The target was a bacterial glutaredoxin domain-containing protein.

Target sequence: MVKLLSLCFLCLSVFAEKVELFYLPGCYWCREVDKVIDEMHVHSKIEFHDISKDRDARIRLVTVGGKPQVPCLFVDNKPMYESREIIDWLKTRWK

Starting nanobody, numbered sequentially along the chain: EVQLVESGGGLVQPGGSLRLSCAASRFIFSYSVMYWVRQAPGKGLEWVSEINPDGTTKKYPDSVKGRFTISRDNAKNTLYLQMNSLRPEDTAVYYCAAAEFIPGPSGEELSEYRGQGTLVTVSS

Co-folded model of the target and the binder:
């Protein structure tokens, strides 16, 4: 019985995307992305990282993402740096 | 040219206190994350403390938590580190450092700066 529940949990984890937005308050392009997130009501689907407060996120943005630049969207740990591309991804994936 | 000039280091006995200062110029201090790193003899750099631009968020590793306090004065472009209950293992060169956020056409990018350091020696 316990083994069956563990397998079901792992299967659900494999199908769920982890979506993270690295941002900075007051950044113009970060705000443009946030407007789209607000309009689509998808805040609960996104993990937000304020790089002015979250040192680990700031380091990860550079070491995994490859650039010290915001906004950046990670989809399953893969970076997306262009705000227009980020907006297109959001609108296409969660319409 | 960015300048970060540390001061306040010196020789102190175990259990003592020191206050480090860092005078900053030629970058936007108030729109920067400020932090301290240290390098003990023969060791790599260790992060010591960090403070966000408006000073509302301060972070410390367990090794210094409760003993060290970071602060900033944005009107004076000055960063501080109050070090209390000092131990011999706190002996290191302490560096003031900054991550400045710079607006650009694709978003905002970080530029990193570090000072020359000030020596703190904790020894009886």
């Amino acid at each position: 019985m316990v083994k069956l529940l563990s397998l079901c949990f792992l299967c659900l984890s494999v199908f769920a995307e982890k979506v993270e937005l690295f941002y900075l308050p007051g950044c113009y392009w970060c705000r443009e992305v946030d407007k789209v997130i607000d309009e689509m009501h998808v805040h609960s689907k996104i993990e937000f990282h304020d790089i002015s407060k979250d040192r680990d996120a700031r380091i990860r943005l550079v070491t995994v993402g490859g650039k010290p630049q915001v906004p950046c969207l990670f989809v399953d740990n893969k970076p997306m740096y262009e705000s227009r591309e980020i907006i297109d991804w959001l609108k296409t994936r969660w319409k | 040219e960015v300048q970060l000039v540390e001061s306040g280091g010196g020789l102190v006995q175990p259990g003592g206190s020191l206050r480090l200062s860092c005078a900053a110029s030629r970058f936007i201090f108030s729109y920067s994350v400020m932090y301290w790193v240290r390098q003990a003899p023969g060791k790599g750099l260790e992060w010591v403390s960090e403070i966000n631009p408006d000073g509302t968020t301060k972070k410390y590793p367990d090794s210094v938590k409760g003993r060290f306090t970071i602060s900033r004065d944005n009107a004076k472009n000055t960063l501080y580190l109050q070090m209390n209950s000092l131990r011999p293992e706190d002996t290191a060169v302490y560096y003031c450092a900054a991550a400045e956020f710079i607006p650009g056409p694709s978003g905002e990018e970080l530029s990193e700066y570090r000072g020359q350091g000030t020596l703190v020696t904790v020894s009886s």

Every structure and binding effect that follows was predicted by computation, and none was measured.

## Candidate 1: G107->V

We began in the binder's CDR3 loop with G107->V, at a glycine that only grazed target residues W29, V70 and P71. Computed against the starting design, the mutation was strongly negative for binding and was dropped. The variant could not be placed reliably on the target. Perhaps valine lacked room, or the loop needed a backbone shape that glycine adopts more easily.

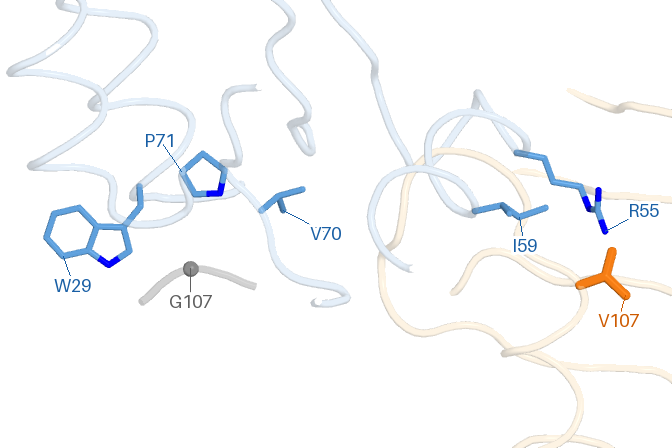
G107->V laid onto the earlier design's pose, with the old residue gray, the new one orange and target residues, including W29, V70 and P71, blue. Dashes in these pictures mark polar contacts in a single prediction; the discussion ignores those that don't recur across predictions.

## Candidate 2: S106->D/E108->A

Next came S106->D/E108->A, on either side of that glycine. The serine brushed target W29, Q69, V70, P71 and E82, while the glutamate rested against target L24 and C27 and shared a backbone hydrogen bond with V70.

Versus the starting design, this variant was predicted to be about an equally good binder, and it was not kept. Aspartate sat near the like charge of target E82, and alanine lost L24 but retained C27 and the backbone bond. Their separate effects could not be told apart.

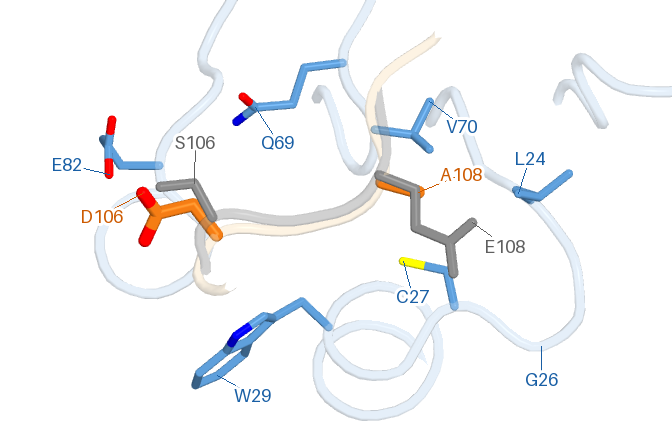
S106->D/E108->A with target residues L24, C27, W29, Q69, V70 and E82.

## Candidate 3: V33->I/E109->R

V33->I/E109->R changed a CDR1 valine lying against target S52 and a CDR3 glutamate lying against target Q69. With this pair, predicted binding improved, and the variant became the best design so far.

Isoleucine kept S52 and also reached target R58. Arginine only skimmed target P68 and Q69, and binder K59 lost its hydrogen bond to the backbone of target K53. Isoleucine's extra reach or the charge reversal might have helped, but neither was tested alone here.

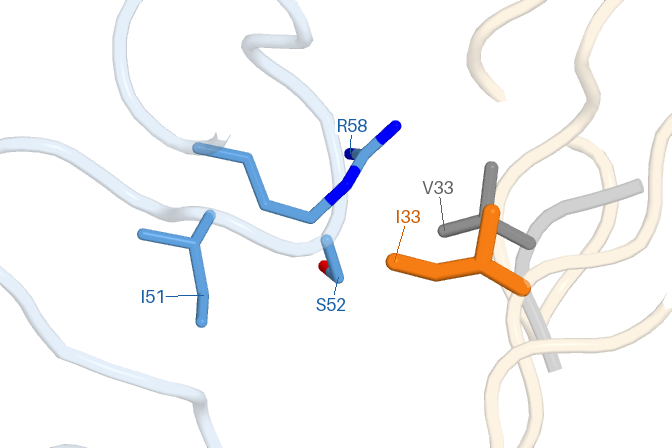
V33->I with target residues I51, S52 and R58.

## Candidate 4: I33->Y

I33->Y put an aromatic ring in place of the isoleucine touching target S52 and R58. The thing to know about this mutation was that it greatly weakened the modelled interaction, so isoleucine stayed. No dependable bound arrangement emerged. A reasonable guess was that tyrosine's broad, rigid ring needed more space than this spot offered.

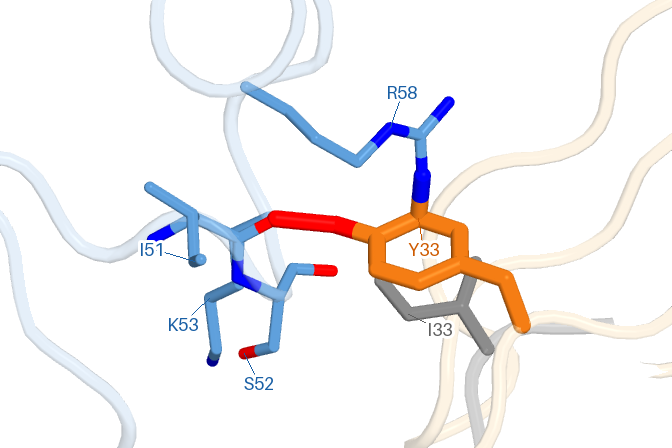
I33->Y with target residues I51, S52, K53 and R58.

## Candidate 5: E108->V

Back in CDR3, we came to E108->V. In the best design so far, the glutamate leaned on target C27 and made its backbone hydrogen bond with target V70. Given this mutation, the variant was expected to surpass that design in binding, and valine was carried forward.

Valine preserved those contacts and added packing against target L24. A compact, uncharged side chain probably suited the nonpolar leucine and cysteine surface better than a carboxylate, which is costly to take out of water.

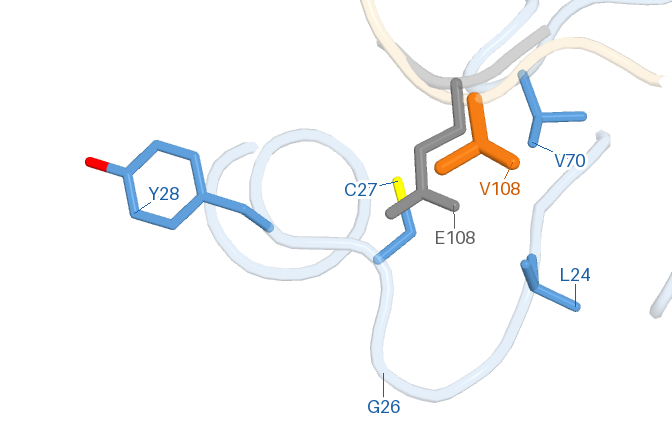
E108->V with target residues L24, G26, C27, Y28 and V70.

## Candidate 6: F101->I

F101->I replaced a CDR3 phenylalanine that lay across target L24, I51 and S52. Compared with the best design so far, the computed effect was negative for binding, and phenylalanine remained. Isoleucine touched only L24. Both side chains are hydrophobic, so the difference seemed to lie in the ring's size and shape.

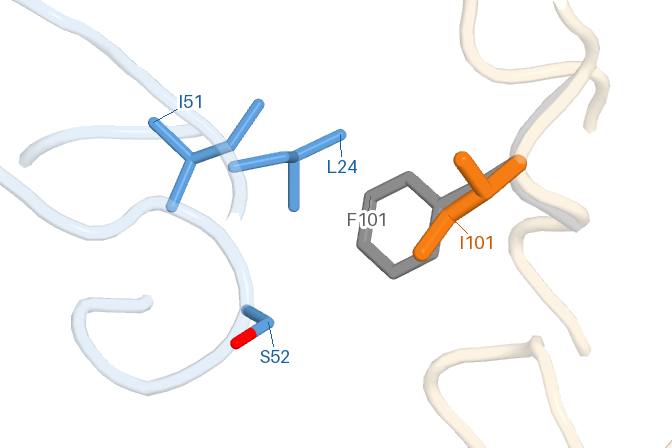
F101->I with target residues L24, I51 and S52.

## Candidate 7: F101->I/S106->N

F101->I/S106->N altered both the ring spanning target L24, I51 and S52 and the serine whose backbone by then hydrogen-bonded to target Q69. Versus the best design so far, the variant was predicted to be the weaker binder and was set aside.

Isoleucine again held only L24, and asparagine made just glancing contact with target W29, Q69, P71 and E82. Binder N52 gained contact with target S52. Since F101->I had been unfavorable alone, it could have accounted for the decline, and asparagine brought no rescue.

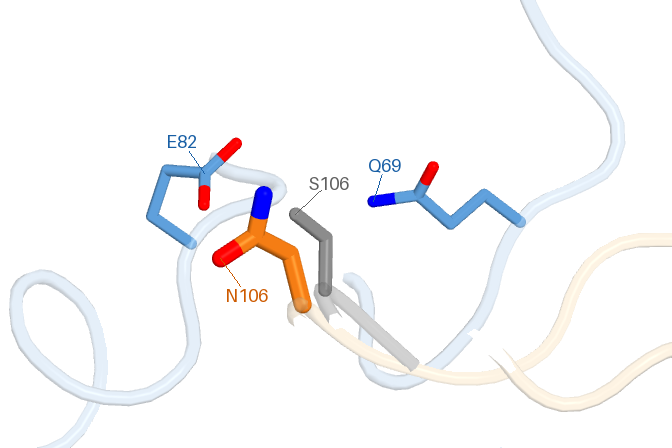
S106->N with target residues Q69 and E82.

## Candidate 8: V108->T

V108->T swapped a methyl group for a hydroxyl on the CDR3 residue that met target L24 and C27 and bonded through its backbone to V70. With threonine, predicted binding held about steady, and valine was retained.

Threonine kept C27 and the backbone bond but lost L24. That contact therefore looked dispensable here, perhaps because threonine still supplied a neutral, branched shape much like valine's.

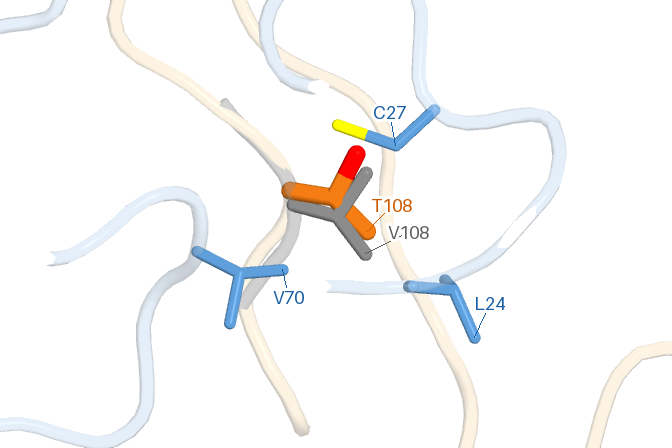
V108->T with target residues L24, C27 and V70.

## Candidate 9: S106->G

S106->G removed the side chain of the CDR3 serine whose backbone bonded to target Q69. The point to take away was that it weakened the predicted interaction, so serine stayed.

Glycine made the same hydrogen bond, which left the result unexplained by contacts. One possibility was that a more flexible loop paid a higher price to settle into its bound shape.

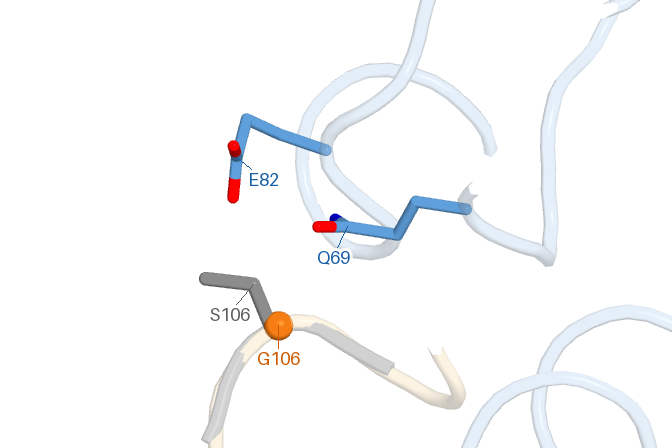
S106->G with target residues Q69 and E82.

## Candidate 10: I33->F

I33->F took us to the CDR1 isoleucine nestled against target S52 and R58. Given phenylalanine there, the variant was expected to fall far short of the best design so far in binding, and it was discarded.

The complex had no trustworthy geometry. Since phenylalanine lacks tyrosine's hydroxyl and fared similarly, the bulk of the ring became the likelier culprit for both.

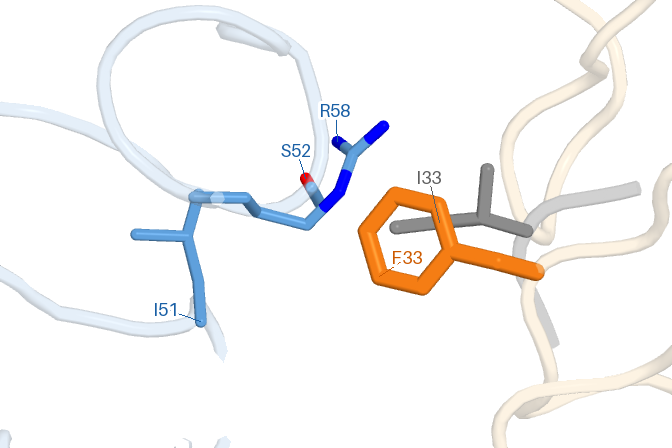
I33->F with target residues I51, S52 and R58.

## Candidate 11: N52->E

In CDR2, N52->E placed a negative charge where the binder's asparagine lightly touched target S52 and K53. Computed against the best design so far, this was strongly negative for binding, and asparagine was kept.

Glutamate lay against target K53 without forming a salt bridge, while binder T57 lost its own contact with that lysine. The longer side chain may have disturbed a useful fit and left its charge uncompensated.

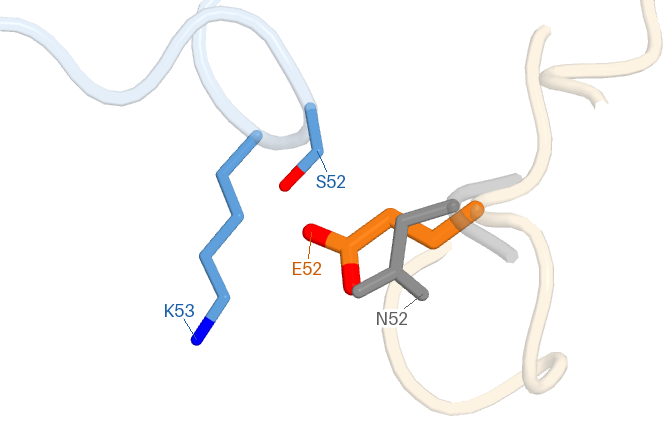
N52->E with target residues S52 and K53.

## Candidate 12: I33->Y

I33->Y came up again, this time with valine at binder position 108. The isoleucine still contacted target S52 and R58. Versus the best design so far, the tyrosine variant was predicted to be much the weaker binder and went no further.

Once more, its position on the target was uncertain. The change in CDR3 had apparently done nothing to make room for a ring in CDR1.

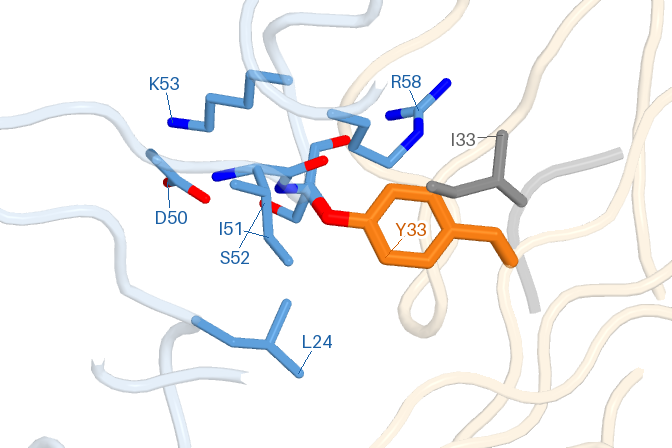
I33->Y with target residues L24, D50, I51, S52, K53 and R58.

## Candidate 13: K59->Y/F101->R

K59->Y/F101->R involved a CDR2 lysine, modelled here as hydrogen-bonding to the backbone of target K53, and the CDR3 ring covering target L24, I51 and S52. With both mutations, predicted binding weakened, and neither was adopted.

Tyrosine pressed against target K53 and R55 and hydrogen-bonded to their backbones. Arginine kept L24 and bonded to the backbone of target P25, but gave up I51 and S52. Elsewhere, binder N52 and P53 gained contact with target K53 and S52, respectively. Binder R109 shifted from target Q69 to P68, where binder L110 lost its packing. The new hydrogen bonds perhaps failed to repay the lost hydrophobic contact, though neither mutation could be blamed alone.

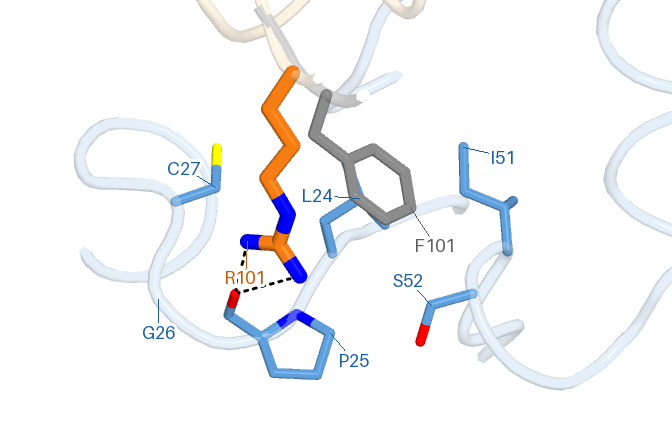
F101->R with target residues L24, P25, I51 and S52.

## Candidate 14: A99->I

A99->I enlarged a CDR3 alanine that had no consistent contact with the target. What mattered about this mutation was that it strengthened the modelled interaction, giving a new best design so far.

Isoleucine reached target R58, and binder P53 settled against target S52, although binder F101 lost target I51 and S52. The larger side chain probably filled unused space beside the arginine, whose long stem offers a surface for hydrophobic packing. Evidently, F101 did not need its full set of contacts in every setting.

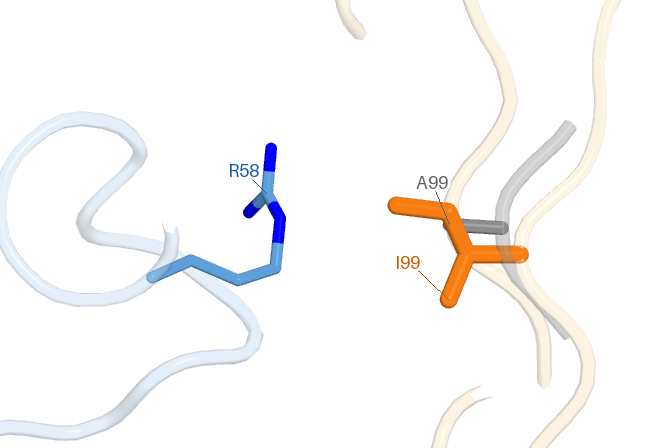
A99->I with target residue R58.

## Candidate 15: P105->S

P105->S replaced a CDR3 proline whose backbone hydrogen-bonded to target W29. Given serine, the variant was expected to roughly equal the best design so far in binding, and proline stayed. The same bond persisted, suggesting that this position contributed through its backbone and had little need of proline's ring.

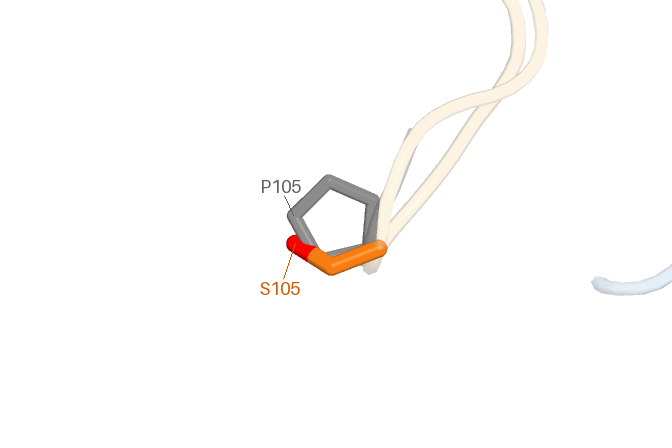
P105->S, with no target residue close enough to be drawn.

## Candidate 16: V108->M

V108->M introduced a longer, flexible side chain where valine touched target L24 and C27 and shared a backbone bond with V70. Against the best design so far, the computed effect was essentially flat for binding, so valine remained.

Methionine reproduced all those contacts. The site seemed able to accommodate extra hydrophobic length without rewarding it.

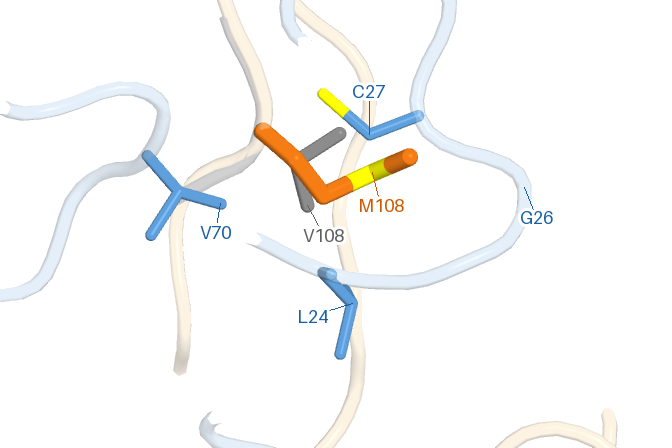
V108->M with target residues L24, G26, C27 and V70.

## Candidate 17: V108->A

V108->A trimmed the same valine, next to target L24, C27 and V70, down to a methyl group. Versus the best design so far, this variant was predicted to be the weaker binder and was not retained.

Alanine kept C27 and the backbone bond but lost L24. Threonine had lost L24 too without a clear cost, so that contact alone could not explain the result. More likely, alanine filled too little space.

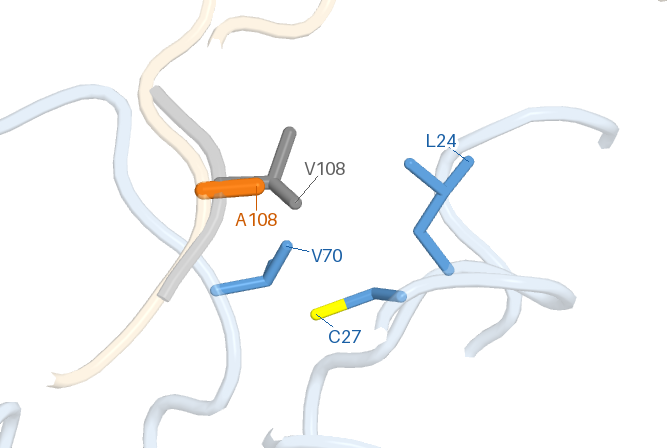
V108->A with target residues L24, C27 and V70.

## Candidate 18: I33->V

I33->V restored the original CDR1 residue in place of the isoleucine touching target S52 and R58. With valine back, modelled binding was about unchanged, and isoleucine was kept.

Valine held S52 but not R58. Binder F101 regained target I51 and S52, binder K59 recovered its bond to the backbone of target K53, and binder E50 lost packing against target R55. These shifts may have balanced out, or binder I99 may have made further contact with R58 unnecessary.

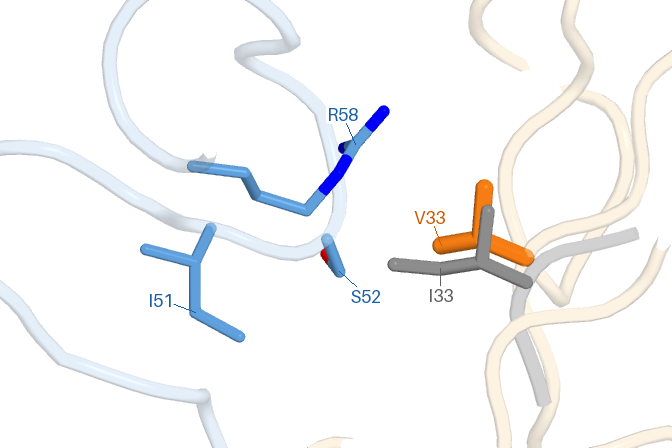
I33->V with target residues I51, S52 and R58.

## Candidate 19: N52->E

N52->E was then tried with isoleucine at binder position 99. The CDR2 asparagine still only grazed target S52 and K53. The thing to know here was that the predicted interaction weakened, and the mutation was rejected.

This time glutamate did form a salt bridge with target K53. Binder K59 also bonded to that lysine's backbone, and binder F101 regained target I51 and S52. However, binder E50, P53 and T57 lost their packing against target R55, S52 and K53, respectively. The salt bridge perhaps softened the penalty seen earlier without making up for a poorer CDR2 fit.

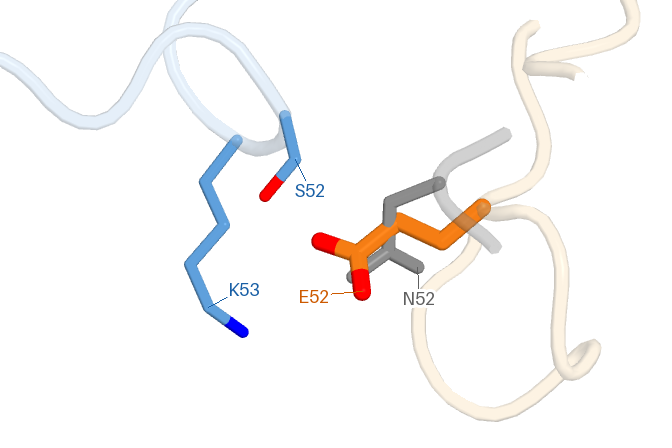
N52->E with target residues S52 and K53.

## What this target wanted

The overall best was candidate 14, carrying V33->I/A99->I/E108->V/E109->R. It was predicted to bind far better than the starting nanobody, with a confidently modelled interface.

Final sequence: EVQLVESGGGLVQPGGSLRLSCAASRFIFSYSIMYWVRQAPGKGLEWVSEINPDGTTKKYPDSVKGRFTISRDNAKNTLYLQMNSLRPEDTAVYYCAAIEFIPGPSGVRLSEYRGQGTLVTVSS

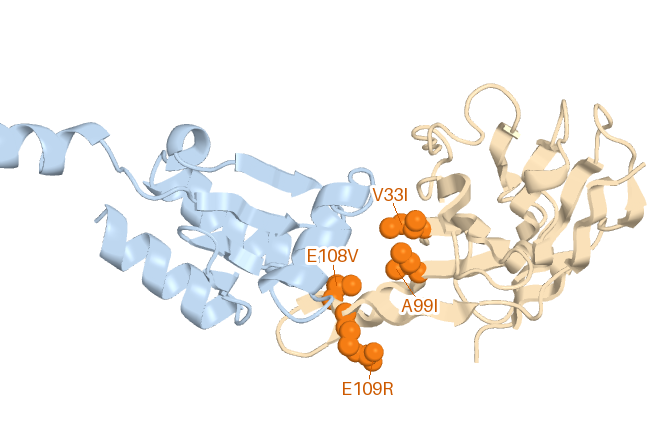
The whole final complex, with the target pale blue, the binder pale orange and the side chains that differ from the start as orange spheres.

The predictions favored moderately sized hydrophobic side chains around target R58, with isoleucine at binder position 99 and isoleucine or valine at 33. Binder E50 supplied a salt bridge to that arginine and joined binder W47 against target R55. Binder L110 lay against target I51, R58 and P68 and shared a backbone bond with P68, while binder Y31 bonded to the backbone of target P25. E50, W47, L110 and Y31 were never varied, so their importance rested on the structures alone.

Near target L24 and C27, the predictions favored phenylalanine at binder position 101 and an uncharged residue larger than alanine at 108, where valine, threonine and methionine fared alike. Backbone hydrogen bonds joined binder position 108 to target V70 and position 105, as proline or serine, to target W29. Serine was preferred over glycine at binder position 106 and hydrogen-bonded to target E82 in the final model.

As for what to avoid in the binder, the predictions argued most strongly against aromatic rings at 33, valine in place of glycine at 107, and glutamate at 52. In CDR2, they favored keeping N52, with P53 and T57 resting against target S52 and K53, even when a new salt bridge was on offer.